# Fitting a helical minibinder to a DUF1801 surface

The site on this DUF1801 domain-containing protein from Flavobacteriaceae mixed aromatic rings with charged side chains across its strands and loops. The chemical problem was to cover the greasy surfaces without leaving charges or backbone groups buried and unpaired.

Target: MKPAEEYIFNKPEPYKSIMMHLHAVIELALPTTELKYKWGLPCYYIGKRPICYLNQSKDYVDVGFWHAAYIDEKFHMYLVSEKRKLVKSLRYKTLKEVIDEVLIAILNEICQHKDKSLTT

Starting binder, 71 residues: SEDEEFIADILEYDDTDLQSLIEVLEERLEQAREDERAGRDPERARRFREMYERFLPMARALLARRRAAQQ

A model of the two together, with the target as the first chain:
Amino acid sequence: MKPAEEYIFNKPEPYKSIMMHLHAVIELALPTTELKYKWGLPCYYIGKRPICYLNQSKDYVDVGFWHAAYIDEKFHMYLVSEKRKLVKSLRYKTLKEVIDEVLIAILNEICQHKDKSLTT
Amino acid sequence: SEDEEFIADILEYDDTDLQSLIEVLEERLEQAREDERAGRDPERARRFREMYERFLPMARALLARRRAAQQ
Repeated sequence: MKPAEEYIFNKPEPYKSIMMHLHAVIELALPTTELKYKWGLPCYYIGKRPICYLNQSKDYVDVGFWHAAYIDEKFHMYLVSEKRKLVKSLRYKTLKEVIDEVLIAILNEICQHKDKSLTT
Repeated sequence: SEDEEFIADILEYDDTDLQSLIEVLEERLEQAREDERAGRDPERARRFREMYERFLPMARALLARRRAAQQ
């Protein structure tokens, strides 16, 4: 089993189920991503560019986005920044809190923006 | 080694990705410190804290060198 998958499968519930669901949605939304294990976290890459990561801390699971500055303001009500300026997160305490459509829309926005920047 | 892999990874990052990485590592370090203090898997928490304490100066130094070279 790959290290990133081991990270997810070794988490206690409810975090394991949340992360397995998030992983499935991310793969559906971004089928060209490669999942790596970097600095203790499952990290999703397109080529050499990091897109997002999964994290479990305290009583929640995060999806952290590397370039949240380009996420449409209508999604900001769902995002947590804390002390971070560039990275923002979706945070979930339960599986029912996951809104697949919001996650997919954010992933699509980030991917389209970075692709245009990389190809100029 | 783990440190060599980290250095190789961050050399591929642009400045914005490197800035984002610094933010990720800062949060991870704080969480590892809290876990260690709370006794949540303390040997694992200590190993990650030590790793992030090595990695953060490396990432910050690389970014600083790149900014100086752009003058």

All structures and effects on binding below were computed, not measured. Each variant was built on the best design so far, the template, and combined several swaps, so no outcome could be pinned on just one.

## E5S/E23Q/E27M/R28F

Versus the template, this variant was predicted to be the weaker binder. Binder E5 lost its salt bridge to target K38, and M27 gave up those to target R84 and R91. Q23 kept only part of the hydrogen bonding to the target's K85–V87 backbone. New packing of M27 and F28 on target Y53 apparently did not compensate.

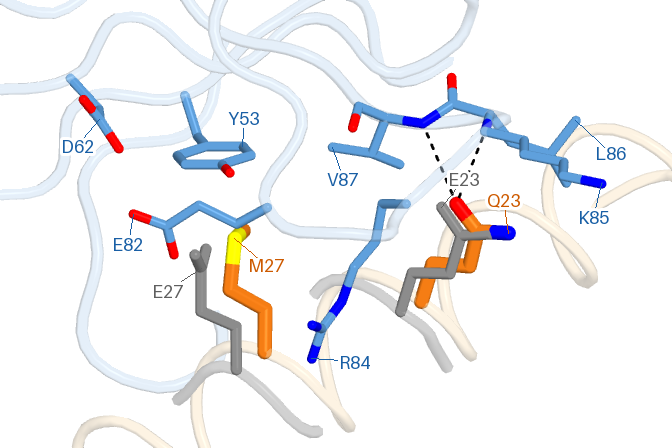
E23Q and E27M near target Y53 and R84–V87, with old side chains gray, new ones orange and target residues blue. Only one of the repeated predictions is pictured each time, with dashes for its possible hydrogen bonds; the text goes by what most predictions agree on, which may be fewer bonds.

## T16I/V24T/E34A/Y52Q

By the model's reckoning, this variant was about as good a binder as the template, which stayed. Binder T24 traded packing on target V87 for a hydrogen bond to target W66, while I16 left target H67. Q52 stopped packing on target W39 but still bonded its backbone. Gains and losses may have cancelled.

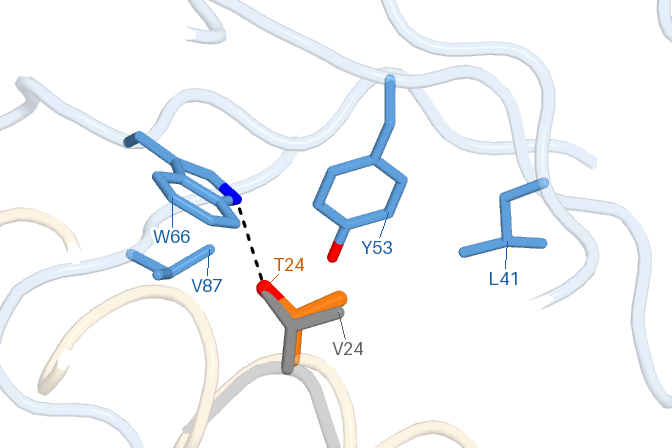
V24T near target Y53, W66 and V87.

## F6N/L21I/E23A/F55Q

Judged against the template, this variant's predicted hold was far looser, and its pose changed. Binder A23, unable to hydrogen-bond through its side chain, lost the target's R84–V87 loop. I21 kept target W39 but lost W66. N6 and Q55 still met W39, though with polar amides replacing aromatic rings.

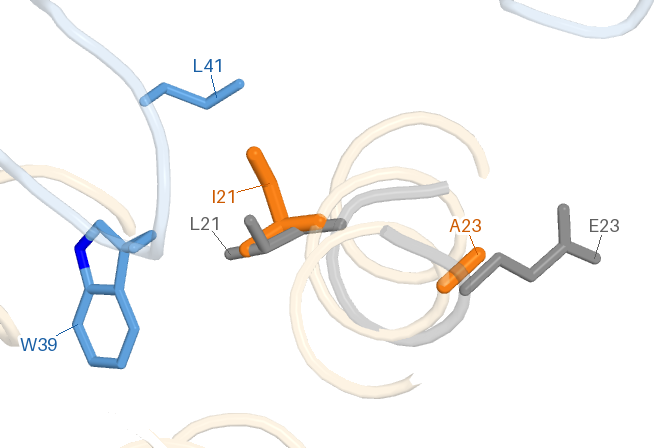
E23A and L21I with target W39 and L41, the old binder laid onto the new pose.

## D17N/E23L/R28Y/R44N

These swaps strongly disfavored predicted binding, leaving no reliable placement. In the template, binder D17 had paired with target R49, E23 had bonded the loop backbone, and R28 had bonded target N55; R44 was marginal. Removing both carboxylates was a plausible cause.

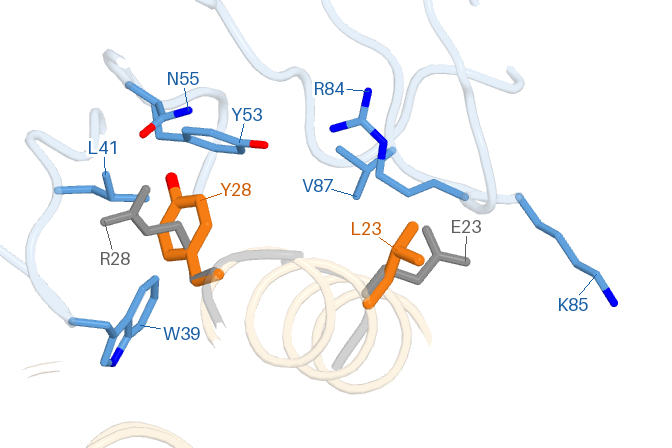
E23L and R28Y near target L41, N55 and K85, the variant laid onto the earlier pose.

## E5D/D14S/L21F/E27K

This variant was predicted to bind more weakly than the template. Binder D5 and S14 lost salt bridges to target K38 and R49, while F21 kept both tryptophan contacts. K27 paired with target E82 and bonded Y60, but faced the like charge of target R91, which may have offset those gains.

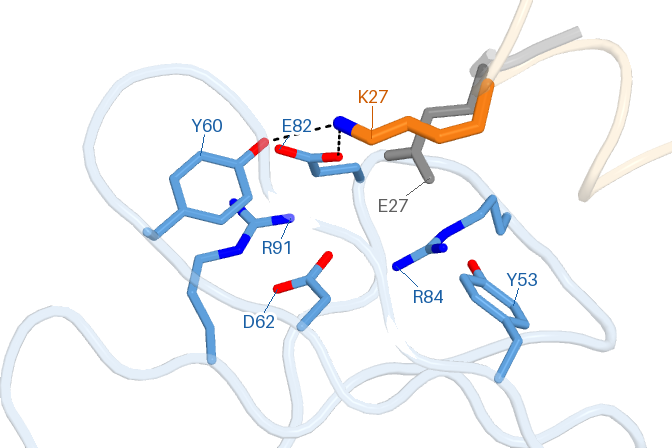
E27K among target Y60, E82, R84 and R91.

## E23W/V24I/E27D/Y52S

The model rated this variant a weaker binder than the template. Binder W23 packed on target L86 and V87 without the glutamate's hydrogen bonds to them. The shorter D27 paired with target R84 but missed R91, and S52 lost target W39. I24 added packing on target W66, apparently too little to cover the losses.

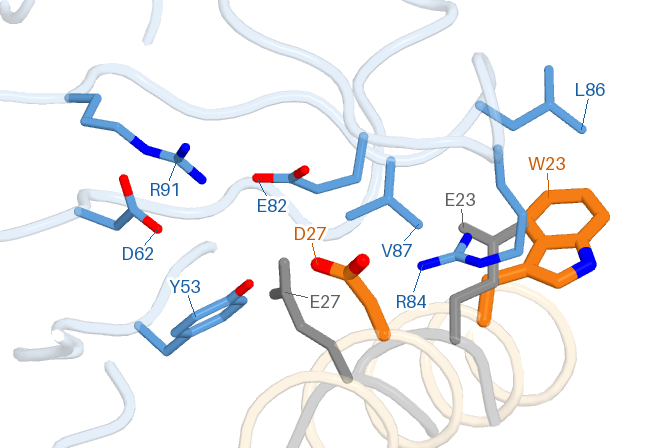
E23W and E27D near target R84, L86, V87 and R91.

## Y13L/S20Q/E23Q

This variant's modelled hold was looser than the template's. Binder L13 kept target P50 but lost W39, W66 and the hydrogen bond to Y45. The longer Q20 reached target F65, L86 and V87, while Q23 missed the V87 backbone. An amide seemed an imperfect stand-in for the glutamate.

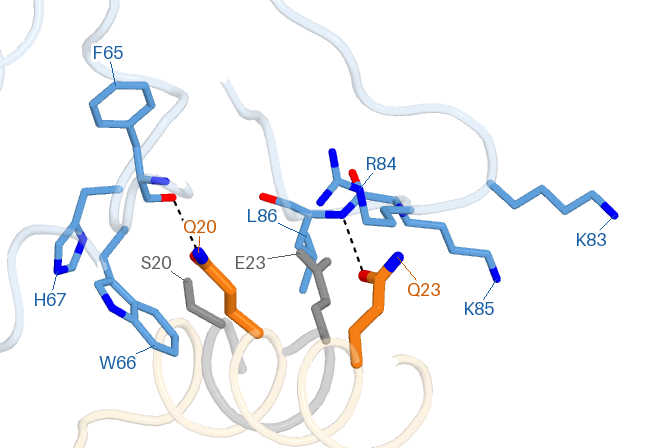
E23Q and S20Q near target F65, W66, K85 and L86.

## F6M/D9R/E27R

These swaps weighed heavily against predicted binding, and no dependable pose emerged. Binder F6 had rested on target W39, while D9 and E27 had paired with target K38, R84 and R91. Arginines facing those positive groups would be expected to repel them.

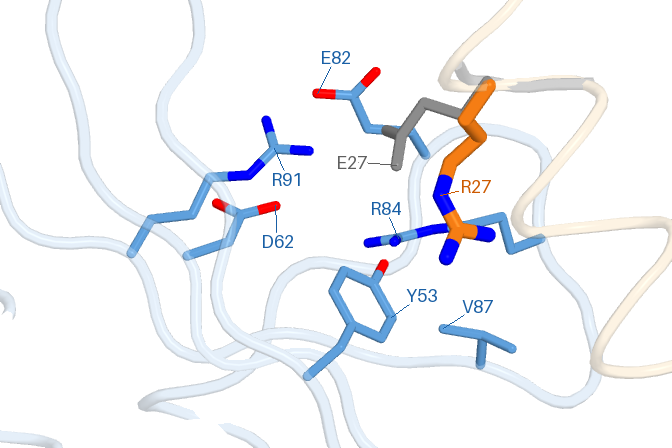
E27R near target E82, R84 and R91, the variant laid onto the earlier pose.

## D17S/E23Y/F48L

Versus the template, this variant was expected to be a much weaker binder. Binder S17 kept a hydrogen bond to target H67 but lost the R49 salt bridge. Y23 lay against target R84 without bonding the loop backbone, and L48 only grazed target G40, which the phenylalanine had covered.

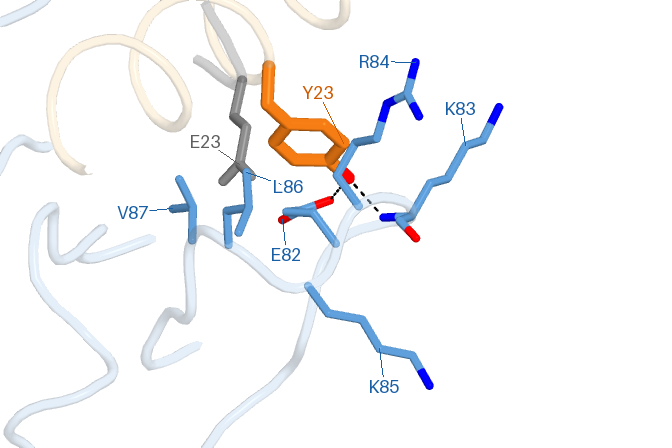
E23Y beside the target's E82–V87 loop.

## E12I/E23K/V24H

By the model's reckoning, this variant was a far weaker binder than the template and had no trustworthy pose. Binder E12 had touched target K48. Lysine at 23 could not accept the loop's backbone hydrogen bonds, and a polar histidine at 24 may have crowded target Y53 and V87.

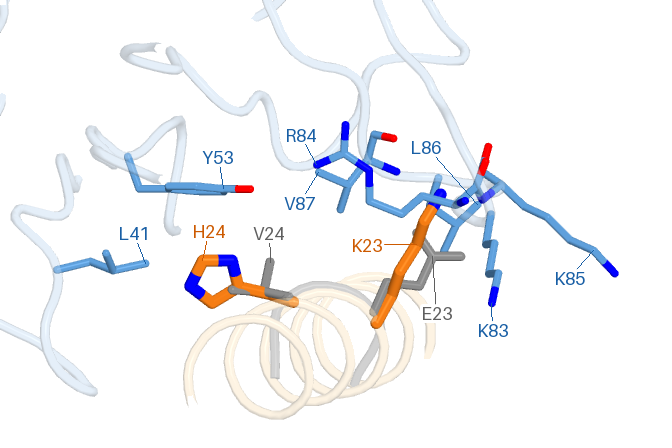
V24H and E23K near target Y53 and R84–V87, the variant laid onto the earlier pose.

## D9Q/S20D/E27K/R28Y

Judged against the template, the predicted hold was far looser, with no credible placement. The swaps removed the binder's acidic partners for target K38, R84 and R91, and the arginine that had bonded target N55. D20 may also have buried a charge against target W66.

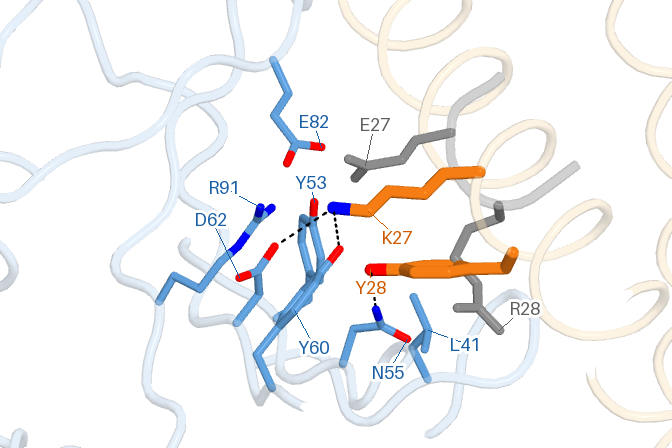
E27K and R28Y near target N55, E82 and R91.

## Q19A/S20G/V24I

These swaps favored predicted binding, and the variant became the template. Binder I24 added target W66 to the valine's contacts with Y53 and V87. A19 only brushed target L86, and G20 gave up serine's bond to the W66 backbone. Smaller neighbors may have let the helix settle closer, this time with E23 and E27 intact.

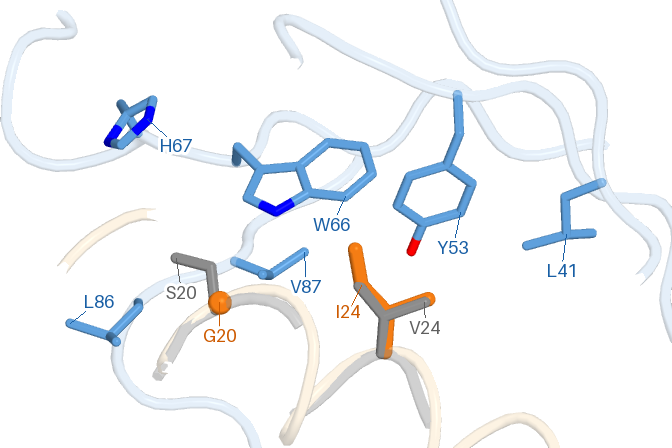
V24I and S20G near target Y53, W66, L86 and V87.

## Y13V/D17N/Q31S

Versus the new template, this variant was computed to be much the weaker binder. Binder V13 lost the tyrosine's contacts with target W39, Y45 and P50, and S31 scarcely reached target S57. N17, similar in shape to aspartate but neutral, lost both the salt bridge to target R49 and the hydrogen bond to H67.

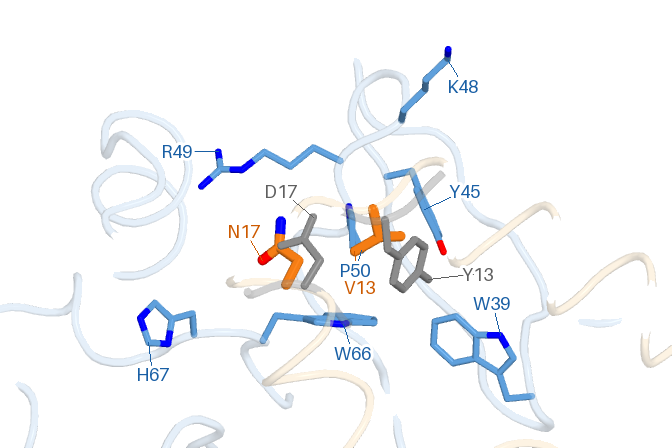
D17N and Y13V near target Y45, R49, P50 and H67.

## Y13M/D14V/T16S/E34D

The model rated this variant a stronger binder, so it replaced the template. Binder V14 packed on target R49, where aspartate no longer had a steady contact. Elsewhere, binder D9 and Q31 gained hydrogen bonds to target W39 and N55. M13 and S16 made fainter contacts than their predecessors, and D34 barely met the target, so the contacts explained the gain only partly.

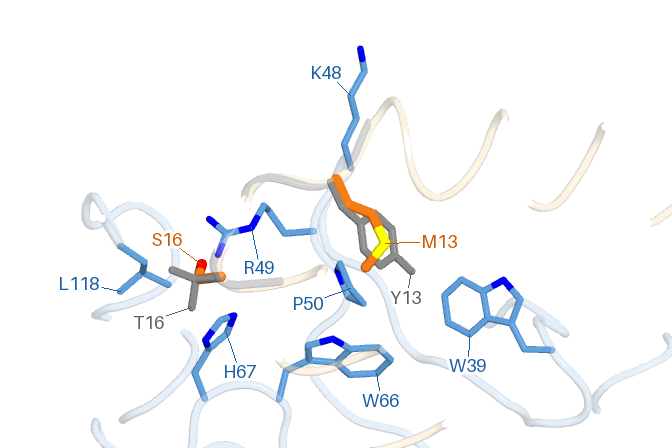
Y13M and T16S near target R49, P50, W66 and H67.

## F6H/D17L/L25V/F48I

This variant's modelled hold was far looser than the template's. Binder L17 packed on target P50, W66 and L118 but forfeited the polar links to R49 and H67. I48 lost target G40, and V25 remained marginal. Extra contacts with target W39, including a backbone hydrogen bond from H6, apparently could not compensate.

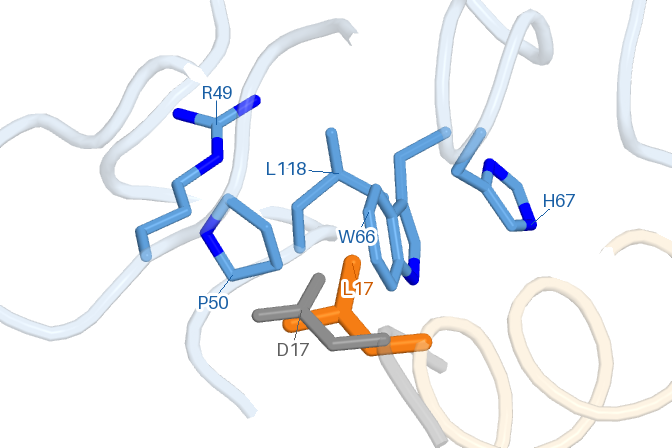
D17L near target R49, P50, W66, H67 and L118.

## F6H/R28Q/F55N

These swaps had a roughly neutral influence on predicted binding, and the template stayed. Binder Q28 reproduced arginine's packing on target L41 and hydrogen bond to target N55. Binder H6 packed on target W39 and bonded its backbone, while binder position 55 remained peripheral. F6H was therefore unlikely to explain the previous loss alone.

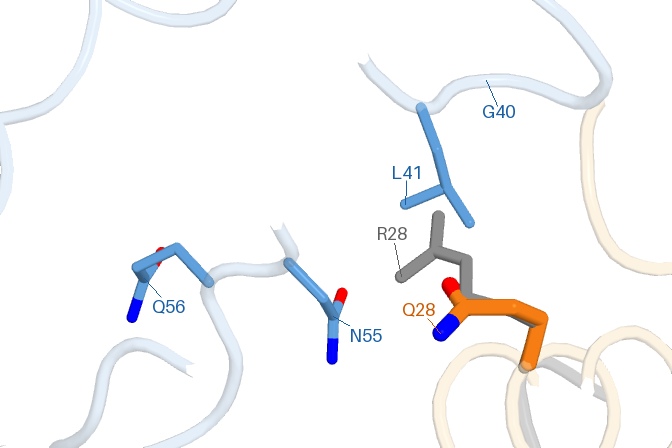
R28Q near target L41 and N55.

## The final design and the target's preferences

The best design carried Q19A/S20G/V24I and Y13M/D14V/T16S/E34D. It was predicted to bind far better than the start, with a confidently modelled interface.

Final binder: SEDEEFIADILEMVDSDLAGLIEILEERLEQARDDERAGRDPERARRFREMYERFLPMARALLARRRAAQQ

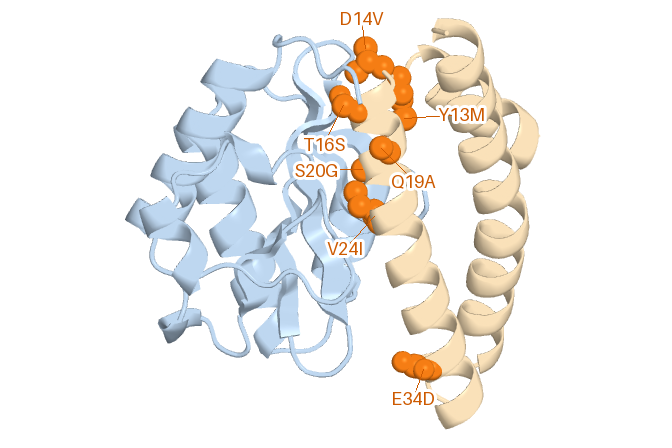
The final complex, target pale blue and binder pale orange, with side chains that differ from the start as orange spheres.

The predictions favored keeping the binder's acidic anchors: D9 for target K38, D17 for target R49 and H67, E23 for the target's K85–V87 backbone, and E27 for target R84 and R91. Every variant that replaced one fared worse, although always alongside other swaps.

Between these anchors, the predictions favored hydrophobic cover: binder F6, L21 and M51 on target W39, F48 over target G40, and I24 against target Y53, W66 and V87. Histidine was tolerated at binder position 6. Small residues at 19 and 20 and valine at 14 belonged to the improved combinations, and position 28 accepted arginine or glutamine to bond target N55.

The changes to avoid, by these predictions, were positive charge at binder positions 9, 23 or 27, aromatic rings at 23 or 28, smaller aliphatic residues at 48, and any trade of an anchoring carboxylate for extra packing.